Interviewer: A lone glutamate, the only acidic residue in the site, sits midway along a helical surface with arginines and histidines toward one end and a tyrosine toward the other. The target is an Acidobacteriaceae protein containing a signal transduction histidine kinase dimerisation/phosphoacceptor domain.

Its sequence is: MRENTPSSTSLSAIPSEHAQQIRHLAHDLSNALEVILQTSYLLGTQPLDENGRQWHEMLDKGVQQAAGINQQLREYLRRHC

The starting antibody Fv is: VH: QVQLQQPGAELVMPGASVKLSCKASGYAVTLYSIHWVKQRPGEGLEWIGEIDMDKGNTNDNQKFKGKATLTVDKSSSTAYMQLSSLTSEDSAVYYCARRLGKLSDDGALLYWGQGTSVTVSS VL: DIQMTQSPSSLSASLGGKVTITCKASQDVDFQLAWYQHKPGKGPRLLIHYADILQPGIPSRFSGSGSGRDYSFSISNLEPVDIATYYCLQGYSGYTFGAGTKLELK

In silico complex, binder last:
Amino acid sequence: MRENTPSSTSLSAIPSEHAQQIRHLAHDLSNALEVILQTSYLLGTQPLDENGRQWHEMLDKGVQQAAGINQQLREYLRRHC
Amino acid sequence: QVQLQQPGAELVMPGASVKLSCKASGYAVTLYSIHWVKQRPGEGLEWIGEIDMDKGNTNDNQKFKGKATLTVDKSSSTAYMQLSSLTSEDSAVYYCARRLGKLSDDGALLYWGQGTSVTVSS
Amino acid sequence: DIQMTQSPSSLSASLGGKVTITCKASQDVDFQLAWYQHKPGKGPRLLIHYADILQPGIPSRFSGSGSGRDYSFSISNLEPVDIATYYCLQGYSGYTFGAGTKLELK
């Protein structure tokens, strides 16, 4: 018979092997987003016409949104391990 | 290519001050902080602090409060560390360094300057 | 402030052998733990970051593991080039190096 520690908020934990794989995938995604963030920043320091400035703003917002979603993924993983 | 350029050596008198430089290039400099690390001969590594290369805000190790002051010249992409009231205990190699990534949950310092050897002589 | 307790302070081991170094943090550092090699006259070299990710160009005989407060670093198949001092670094809240481990070969 297994003994379990009672918890008022007990939830199913992600199995350790899978949690490690997801943690590494989220880390890899952060590295890819890092490249996009830095190159977007550098692009924005160049002379851009009106369309270029608009597209750069869209790119910057897109990478920030993706980084935010990835942060939520890492936080979700922490709560369920 | 990320580069953190530091002068090789400084010879200074006890009681004086010295201002060490770290010129950053090859990346989006204002997106990242510059960190400073002390290494005394025969002793370990100590983190001194970091400075935001855009805004100049610092996060400092309390152990070095009053000893080390971090500043930045944004227009030249150069971080500075001033060491005051020098004693023989300040003789060390001082590195500047940068984090691996801004968006990562990875605190590693990946890019390092060559270090400046500070010798406090009598 | 996060304290880092690195053990042991020194090691003596044989060629081809395996060593393990540990770092214990005073609080959970959430995998933000790196391992460095430091040789005299050179700057620190990043070996492992994010607890267990090998830096490109570093041989696979280097490895890291751990979570929470407890982290380990191992070198297998020891070579003479591995003579160095090794440090952990936490970067979760501020930055704290471990005290270091001097590795010598017998």

How should we read the results?

Designer: Every structure and outcome here is a computed prediction, and none is a measurement. Residues are numbered sequentially along each chain, without an antibody numbering scheme.

Interviewer: What happens with heavy-chain Y32D and light-chain F31N?

Designer: The mutant ranks worse than the start. In CDR-H1, Tyr32 hydrogen-bonds to and rests against target Glu34 and Gln38. Aspartate keeps neither contact, plausibly because it is short and shares the glutamate's charge. Light-chain Asn31 still touches target Arg23, but the two effects cannot be separated.

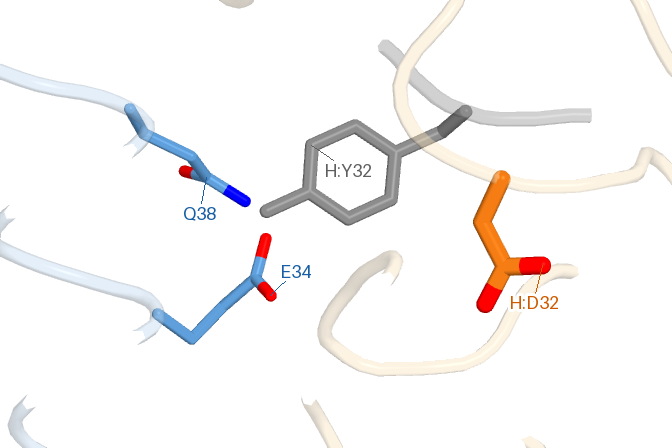
Heavy-chain Y32D is shown with target Glu34 and Gln38, with the old side chain gray, the new one orange and target residues blue. In every panel, a dashed line is a polar contact in that particular model; the text follows the consensus of the predictions, so the two can differ.

Interviewer: And light-chain F31Y?

Designer: It is predicted to be neutral, so the start remains the working design. Either ring at this CDR-L1 position lies against target Arg23, and the added hydroxyl finds no steady partner.

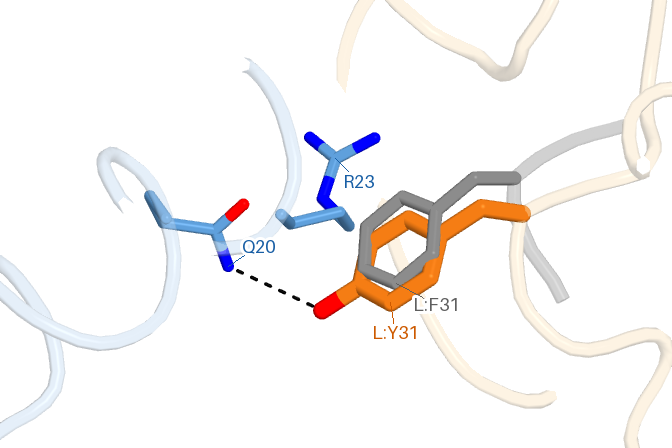
Light-chain F31Y is shown with target Gln20 and Arg23.

Interviewer: What about light-chain F31D?

Designer: It underperforms in silico. Aspartate gains a salt bridge to target Arg23, but light-chain Tyr50 loses its backbone hydrogen bond to that arginine. A ring may support this arrangement better than a complementary charge does.

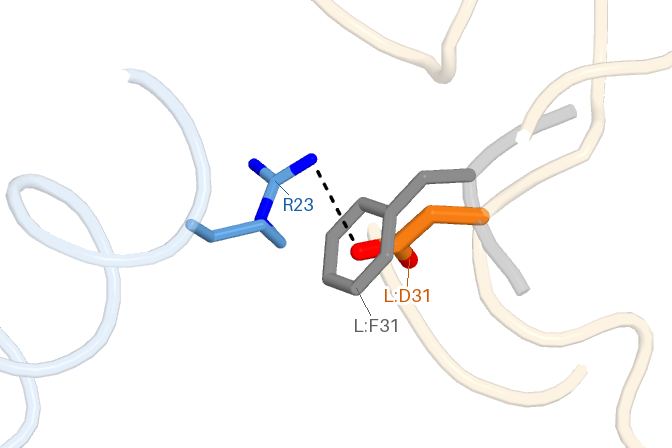
Light-chain F31D appears beside target Arg23.

Interviewer: How does heavy-chain D106N fare?

Designer: It ranks better and becomes the working design. In CDR-H3, Asp106 rests on target His27, which asparagine only grazes. The gains lie nearby: heavy-chain Lys102 meets target Leu37, heavy-chain Ser104 hydrogen-bonds to target Asn31, and light-chain His49 bonds to target His27, although two hydrogen bonds disappear elsewhere. Removing a negative charge may help the loop settle near target Glu34.

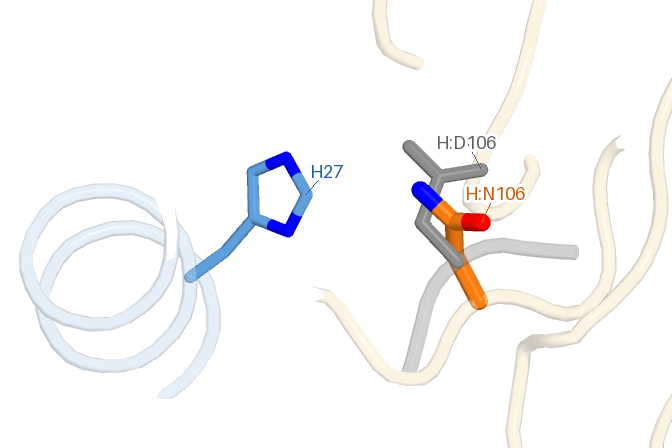
Heavy-chain D106N is shown with target His27.

Interviewer: What does light-chain Y50G do?

Designer: It ranks about level and is not kept. This CDR-L2 position loses its contacts with target Arg23 and His27. New hydrogen bonds, from heavy-chain Ala28 to target Gln38 and light-chain Asp52 to target Gln20, may compensate.

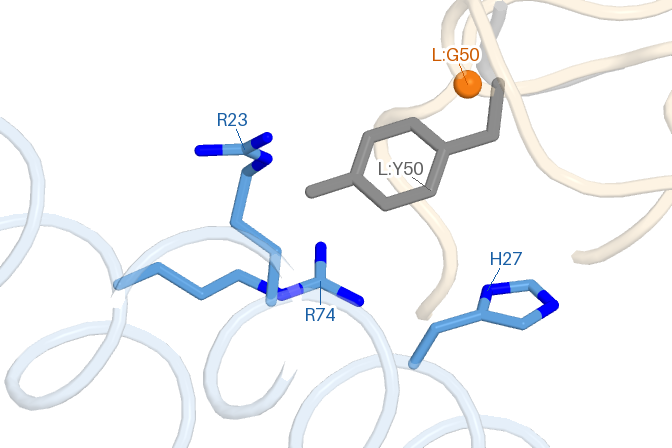
Light-chain Y50G appears with target Arg23, His27 and Arg74.

Interviewer: And heavy-chain L103F with D105I?

Designer: The pair is predicted to be neutral and is set aside. In CDR-H3, Phe103 retains leucine's contacts with the hydrophobic patch of target Leu33, Leu37 and Ala67. Its neighbour Ile105 covers target Ala26, His27, Ser30 and Arg74, where aspartate only brushes Arg74. Lost hydrogen bonds, including one from heavy-chain Tyr32 to target Glu34, may offset the extra packing.

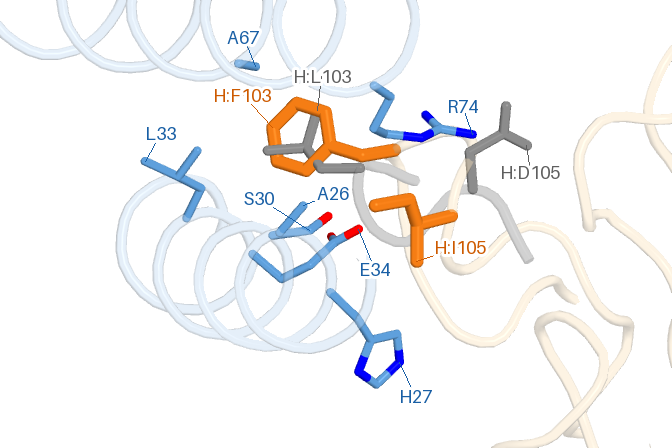
Heavy-chain L103F and D105I are shown with target residues including His27, Leu33, Ala67 and Arg74.

Interviewer: What about heavy-chain T30W?

Designer: The ranking hardly moves, so threonine stays. Tryptophan preserves the hydrogen bond from CDR-H1 to target Tyr41 and adds packing against it, with no evident benefit.

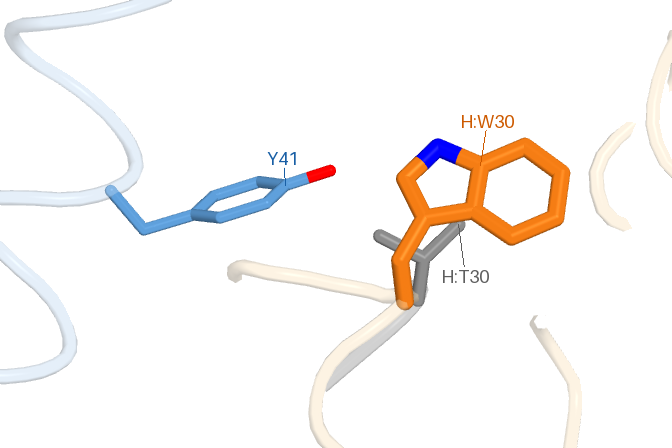
Heavy-chain T30W appears beside target Tyr41.

Interviewer: How do heavy-chain S104N and D105W compare?

Designer: They match the working design in silico and are not adopted. In the binder, Asn104 trades serine's hydrogen bond to target Asn31 for glancing contacts, while Trp105 spreads over target Ala26, Ser30, Asn70 and Arg74. The gain and loss may cancel.

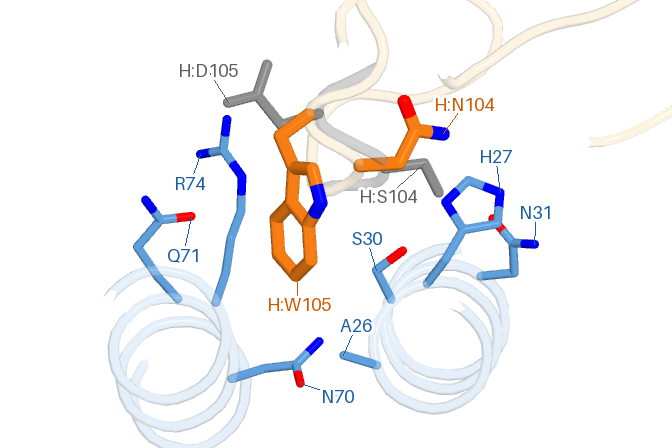
Heavy-chain S104N and D105W are shown with target residues including Ala26, Ser30, Asn31, Asn70 and Arg74.

Interviewer: And light-chain Y50R with I53H?

Designer: That mutant ranks far worse. The original CDR-L2 pair lies against target Arg23, His24 and His27, whereas the mutant cannot be placed reliably. Positive charge near that arginine could be unfavorable, but there are no dependable contacts to explain the result.

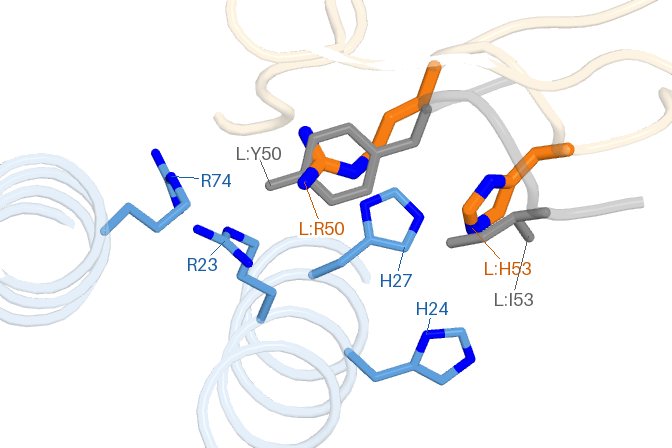
Light-chain Y50R and I53H appear with target Arg23, His24, His27 and Arg74.

Interviewer: What comes of heavy-chain A28P and T30P?

Designer: Together they are expected to enhance affinity, and both enter the working design. In CDR-H1, Ala28 touches only target Tyr41, while Pro28 also reaches target Gln38 and Leu42. Heavy-chain Pro30 replaces threonine's hydrogen bond to that tyrosine with packing. Prolines offer compact nonpolar surfaces and may stiffen the loop, though neither can take the credit alone.

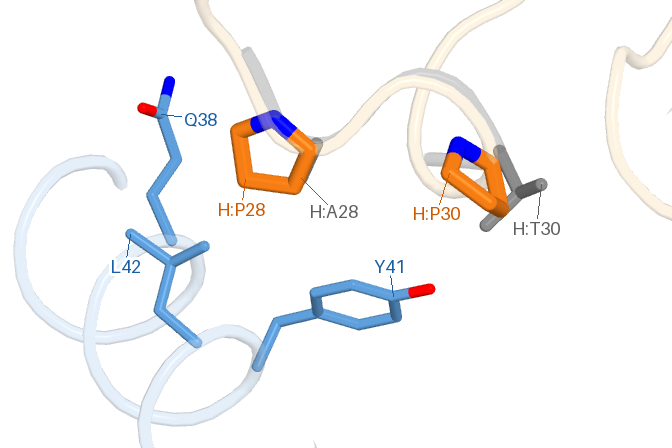
Heavy-chain A28P and T30P are shown with target Gln38, Tyr41 and Leu42.

Interviewer: What about heavy-chain S104A with light-chain G91S?

Designer: This mutant outperforms the working design in silico and replaces it. Heavy-chain position 104 shifts from grazing target Ser30 and Glu34 to grazing Gln71 and Arg74, and position 91 in CDR-L3 has no lasting contact either way. Meanwhile, heavy-chain Leu103 gains target Ser30 and heavy-chain Asp105 hydrogen-bonds to target His27, as CDR-H1 releases target Glu34 and Leu37. The benefit seems indirect, perhaps through a shift in pose.

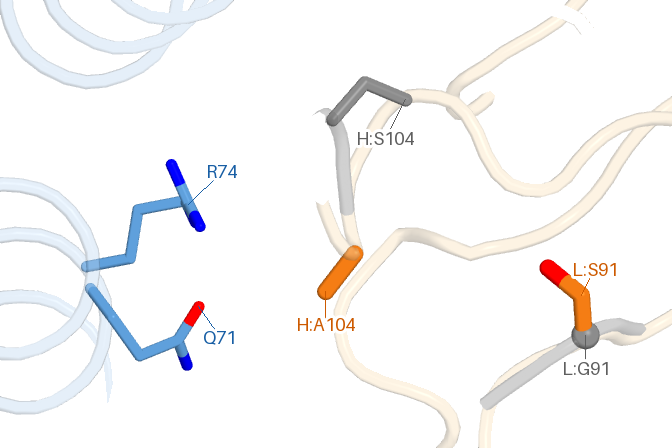
Heavy-chain S104A and light-chain G91S appear with target Gln71 and Arg74, with the old binder laid onto the new pose.

Interviewer: And light-chain F31I with Y92V?

Designer: The pair is predicted to be strongly deleterious. Light-chain Tyr92 lies against target Arg78 and hydrogen-bonds to it, and valine does neither. Light-chain Ile31 keeps target Arg23 but loses Gln20, and polar links from CDR-L2 to Arg23 also break. These branched side chains may lack the reach of the rings, though the share of each is unknown.

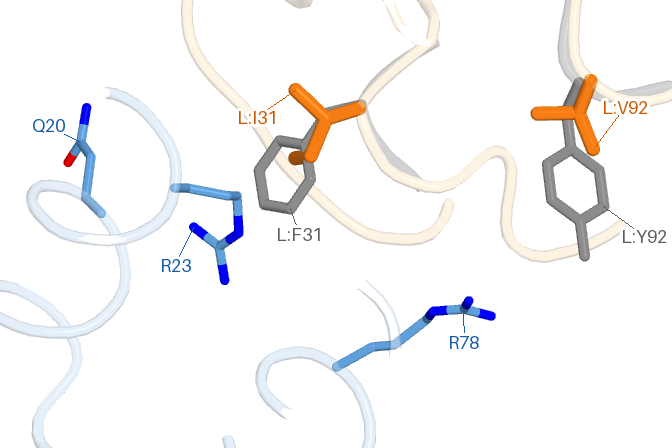
Light-chain F31I and Y92V are shown with target Gln20, Arg23 and Arg78.

Interviewer: How does light-chain D28Q rank?

Designer: About the same, so aspartate stays. Glutamine in CDR-L1 still touches target Arg78 but loses the salt bridge and backbone hydrogen bond, and light-chain Tyr92 lets go of that arginine too. This suggests that those particular links are dispensable.

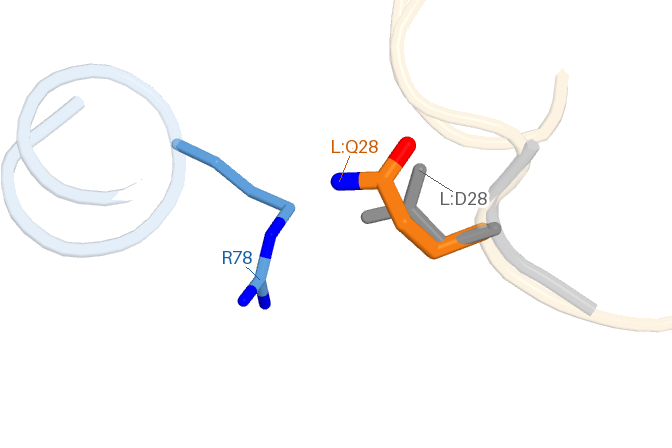
Light-chain D28Q appears beside target Arg78.

Interviewer: What about heavy-chain L31Y with light-chain Y92H?

Designer: They are expected to leave affinity about unchanged, and neither is kept. Heavy-chain Tyr31 adds target Leu37 to leucine's contacts with Gln38 and Tyr41, but heavy-chain Pro30 loses target Tyr41. Light-chain His92 only skims target Arg78, so the gains and losses may balance.

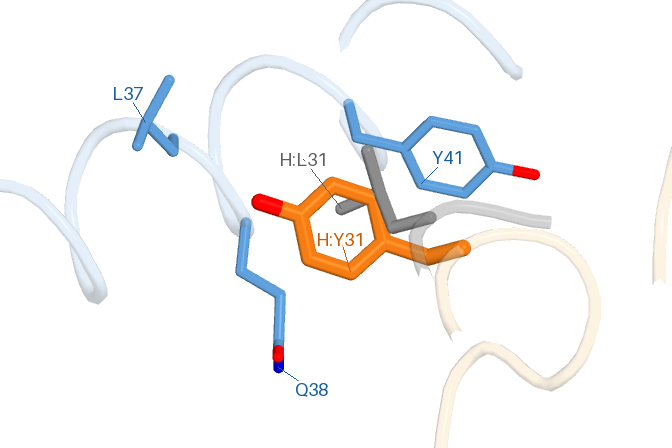
Heavy-chain L31Y is shown with target Leu37, Gln38 and Tyr41.

Interviewer: And light-chain Y92E?

Designer: It is predicted to be neutral, leaving tyrosine in place. Glutamate replaces the ring's packing and hydrogen bond with a salt bridge to target Arg78, and light-chain Asp30 forms another. Charge pairing can apparently stand in for the ring here.

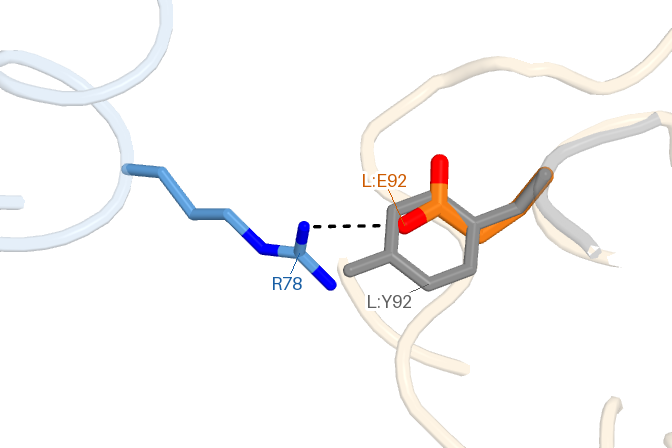
Light-chain Y92E appears beside target Arg78.

Interviewer: What happens with heavy-chain K102Y and N106D?

Designer: The mutant underperforms by a wide margin in silico. Tyrosine preserves lysine's backbone hydrogen bond to target Glu34 and its contact with Leu37. In the working design, heavy-chain Asn106 now hydrogen-bonds to target Asn31 and Glu34, and aspartate abandons both for His27. The reversion is the likelier cause, since a carboxylate lacks the amide's donor group and repels glutamate.

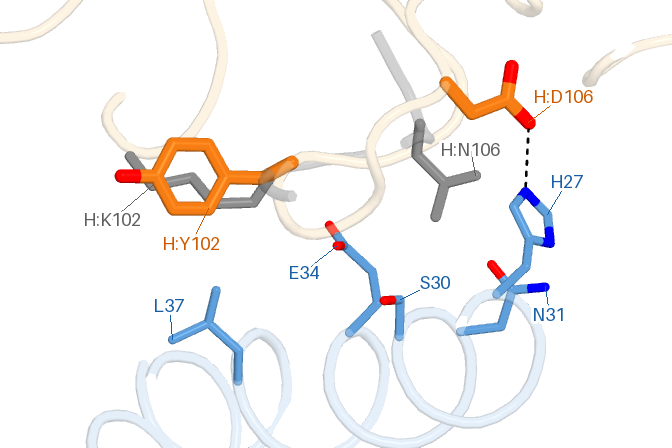
Heavy-chain K102Y and N106D are shown with target His27, Ser30, Asn31, Glu34 and Leu37.

Interviewer: And heavy-chain V29F with N106D?

Designer: That pair is expected to reduce affinity sharply. Neither residue at heavy-chain position 29 holds a target contact, and aspartate again loses the bonds to target Asn31 and Glu34. Phenylalanine could disturb CDR-H1 internally, but the pattern agrees with the isolated D106N substitution.

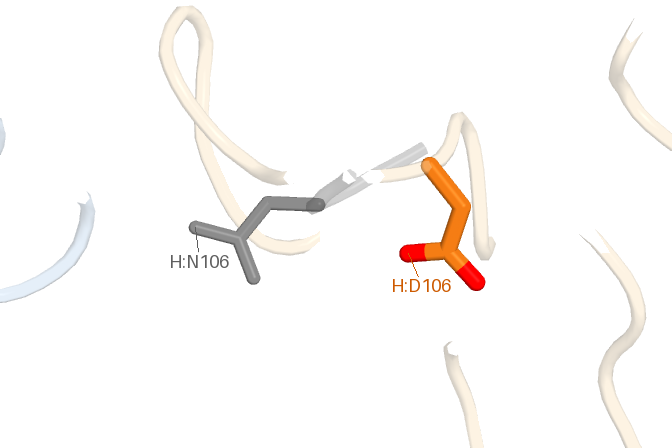
Heavy-chain N106D is shown with the old binder laid onto the new pose and no target residue close enough to draw.

Interviewer: Which design ranks best overall?

Designer: The one carrying heavy-chain A28P, T30P, S104A and D106N with light-chain G91S. It ranks far better than the start, and its interface is predicted with confidence.

Its sequence is: VH: QVQLQQPGAELVMPGASVKLSCKASGYPVPLYSIHWVKQRPGEGLEWIGEIDMDKGNTNDNQKFKGKATLTVDKSSSTAYMQLSSLTSEDSAVYYCARRLGKLADNGALLYWGQGTSVTVSS VL: DIQMTQSPSSLSASLGGKVTITCKASQDVDFQLAWYQHKPGKGPRLLIHYADILQPGIPSRFSGSGSGRDYSFSISNLEPVDIATYYCLQSYSGYTFGAGTKLELK

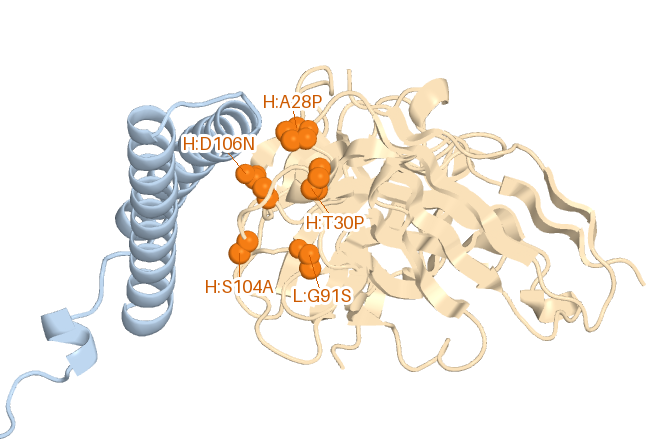
The final complex is shown with the target pale blue, the binder pale orange and the side chains that differ from the start as orange spheres.

Interviewer: So what does this target want from a binder?

Designer: At the centre, the predictions favor a neutral amide at heavy-chain 106, facing target Asn31 and Glu34, and a hydrophobic residue at heavy-chain 103 against target Leu33 and Leu37. Around target Gln38 and Tyr41, they favor the heavy-chain proline pair at 28 and 30, with Tyr32 retained. Heavy-chain Ala104 and light-chain Ser91 are favored together. An aromatic ring at light-chain 31 suits target Arg23, while tyrosine or glutamate at light-chain 92 suits target Arg78.

The predictions argue against aspartate at heavy-chain 106 or light-chain 31. They also disfavor heavy-chain Y32D with light-chain F31N, and the light-chain pairs Y50R with I53H and F31I with Y92V. Mutants with extra bulk at heavy-chain 30, 31, 103 or 105 add contacts there without a predicted gain.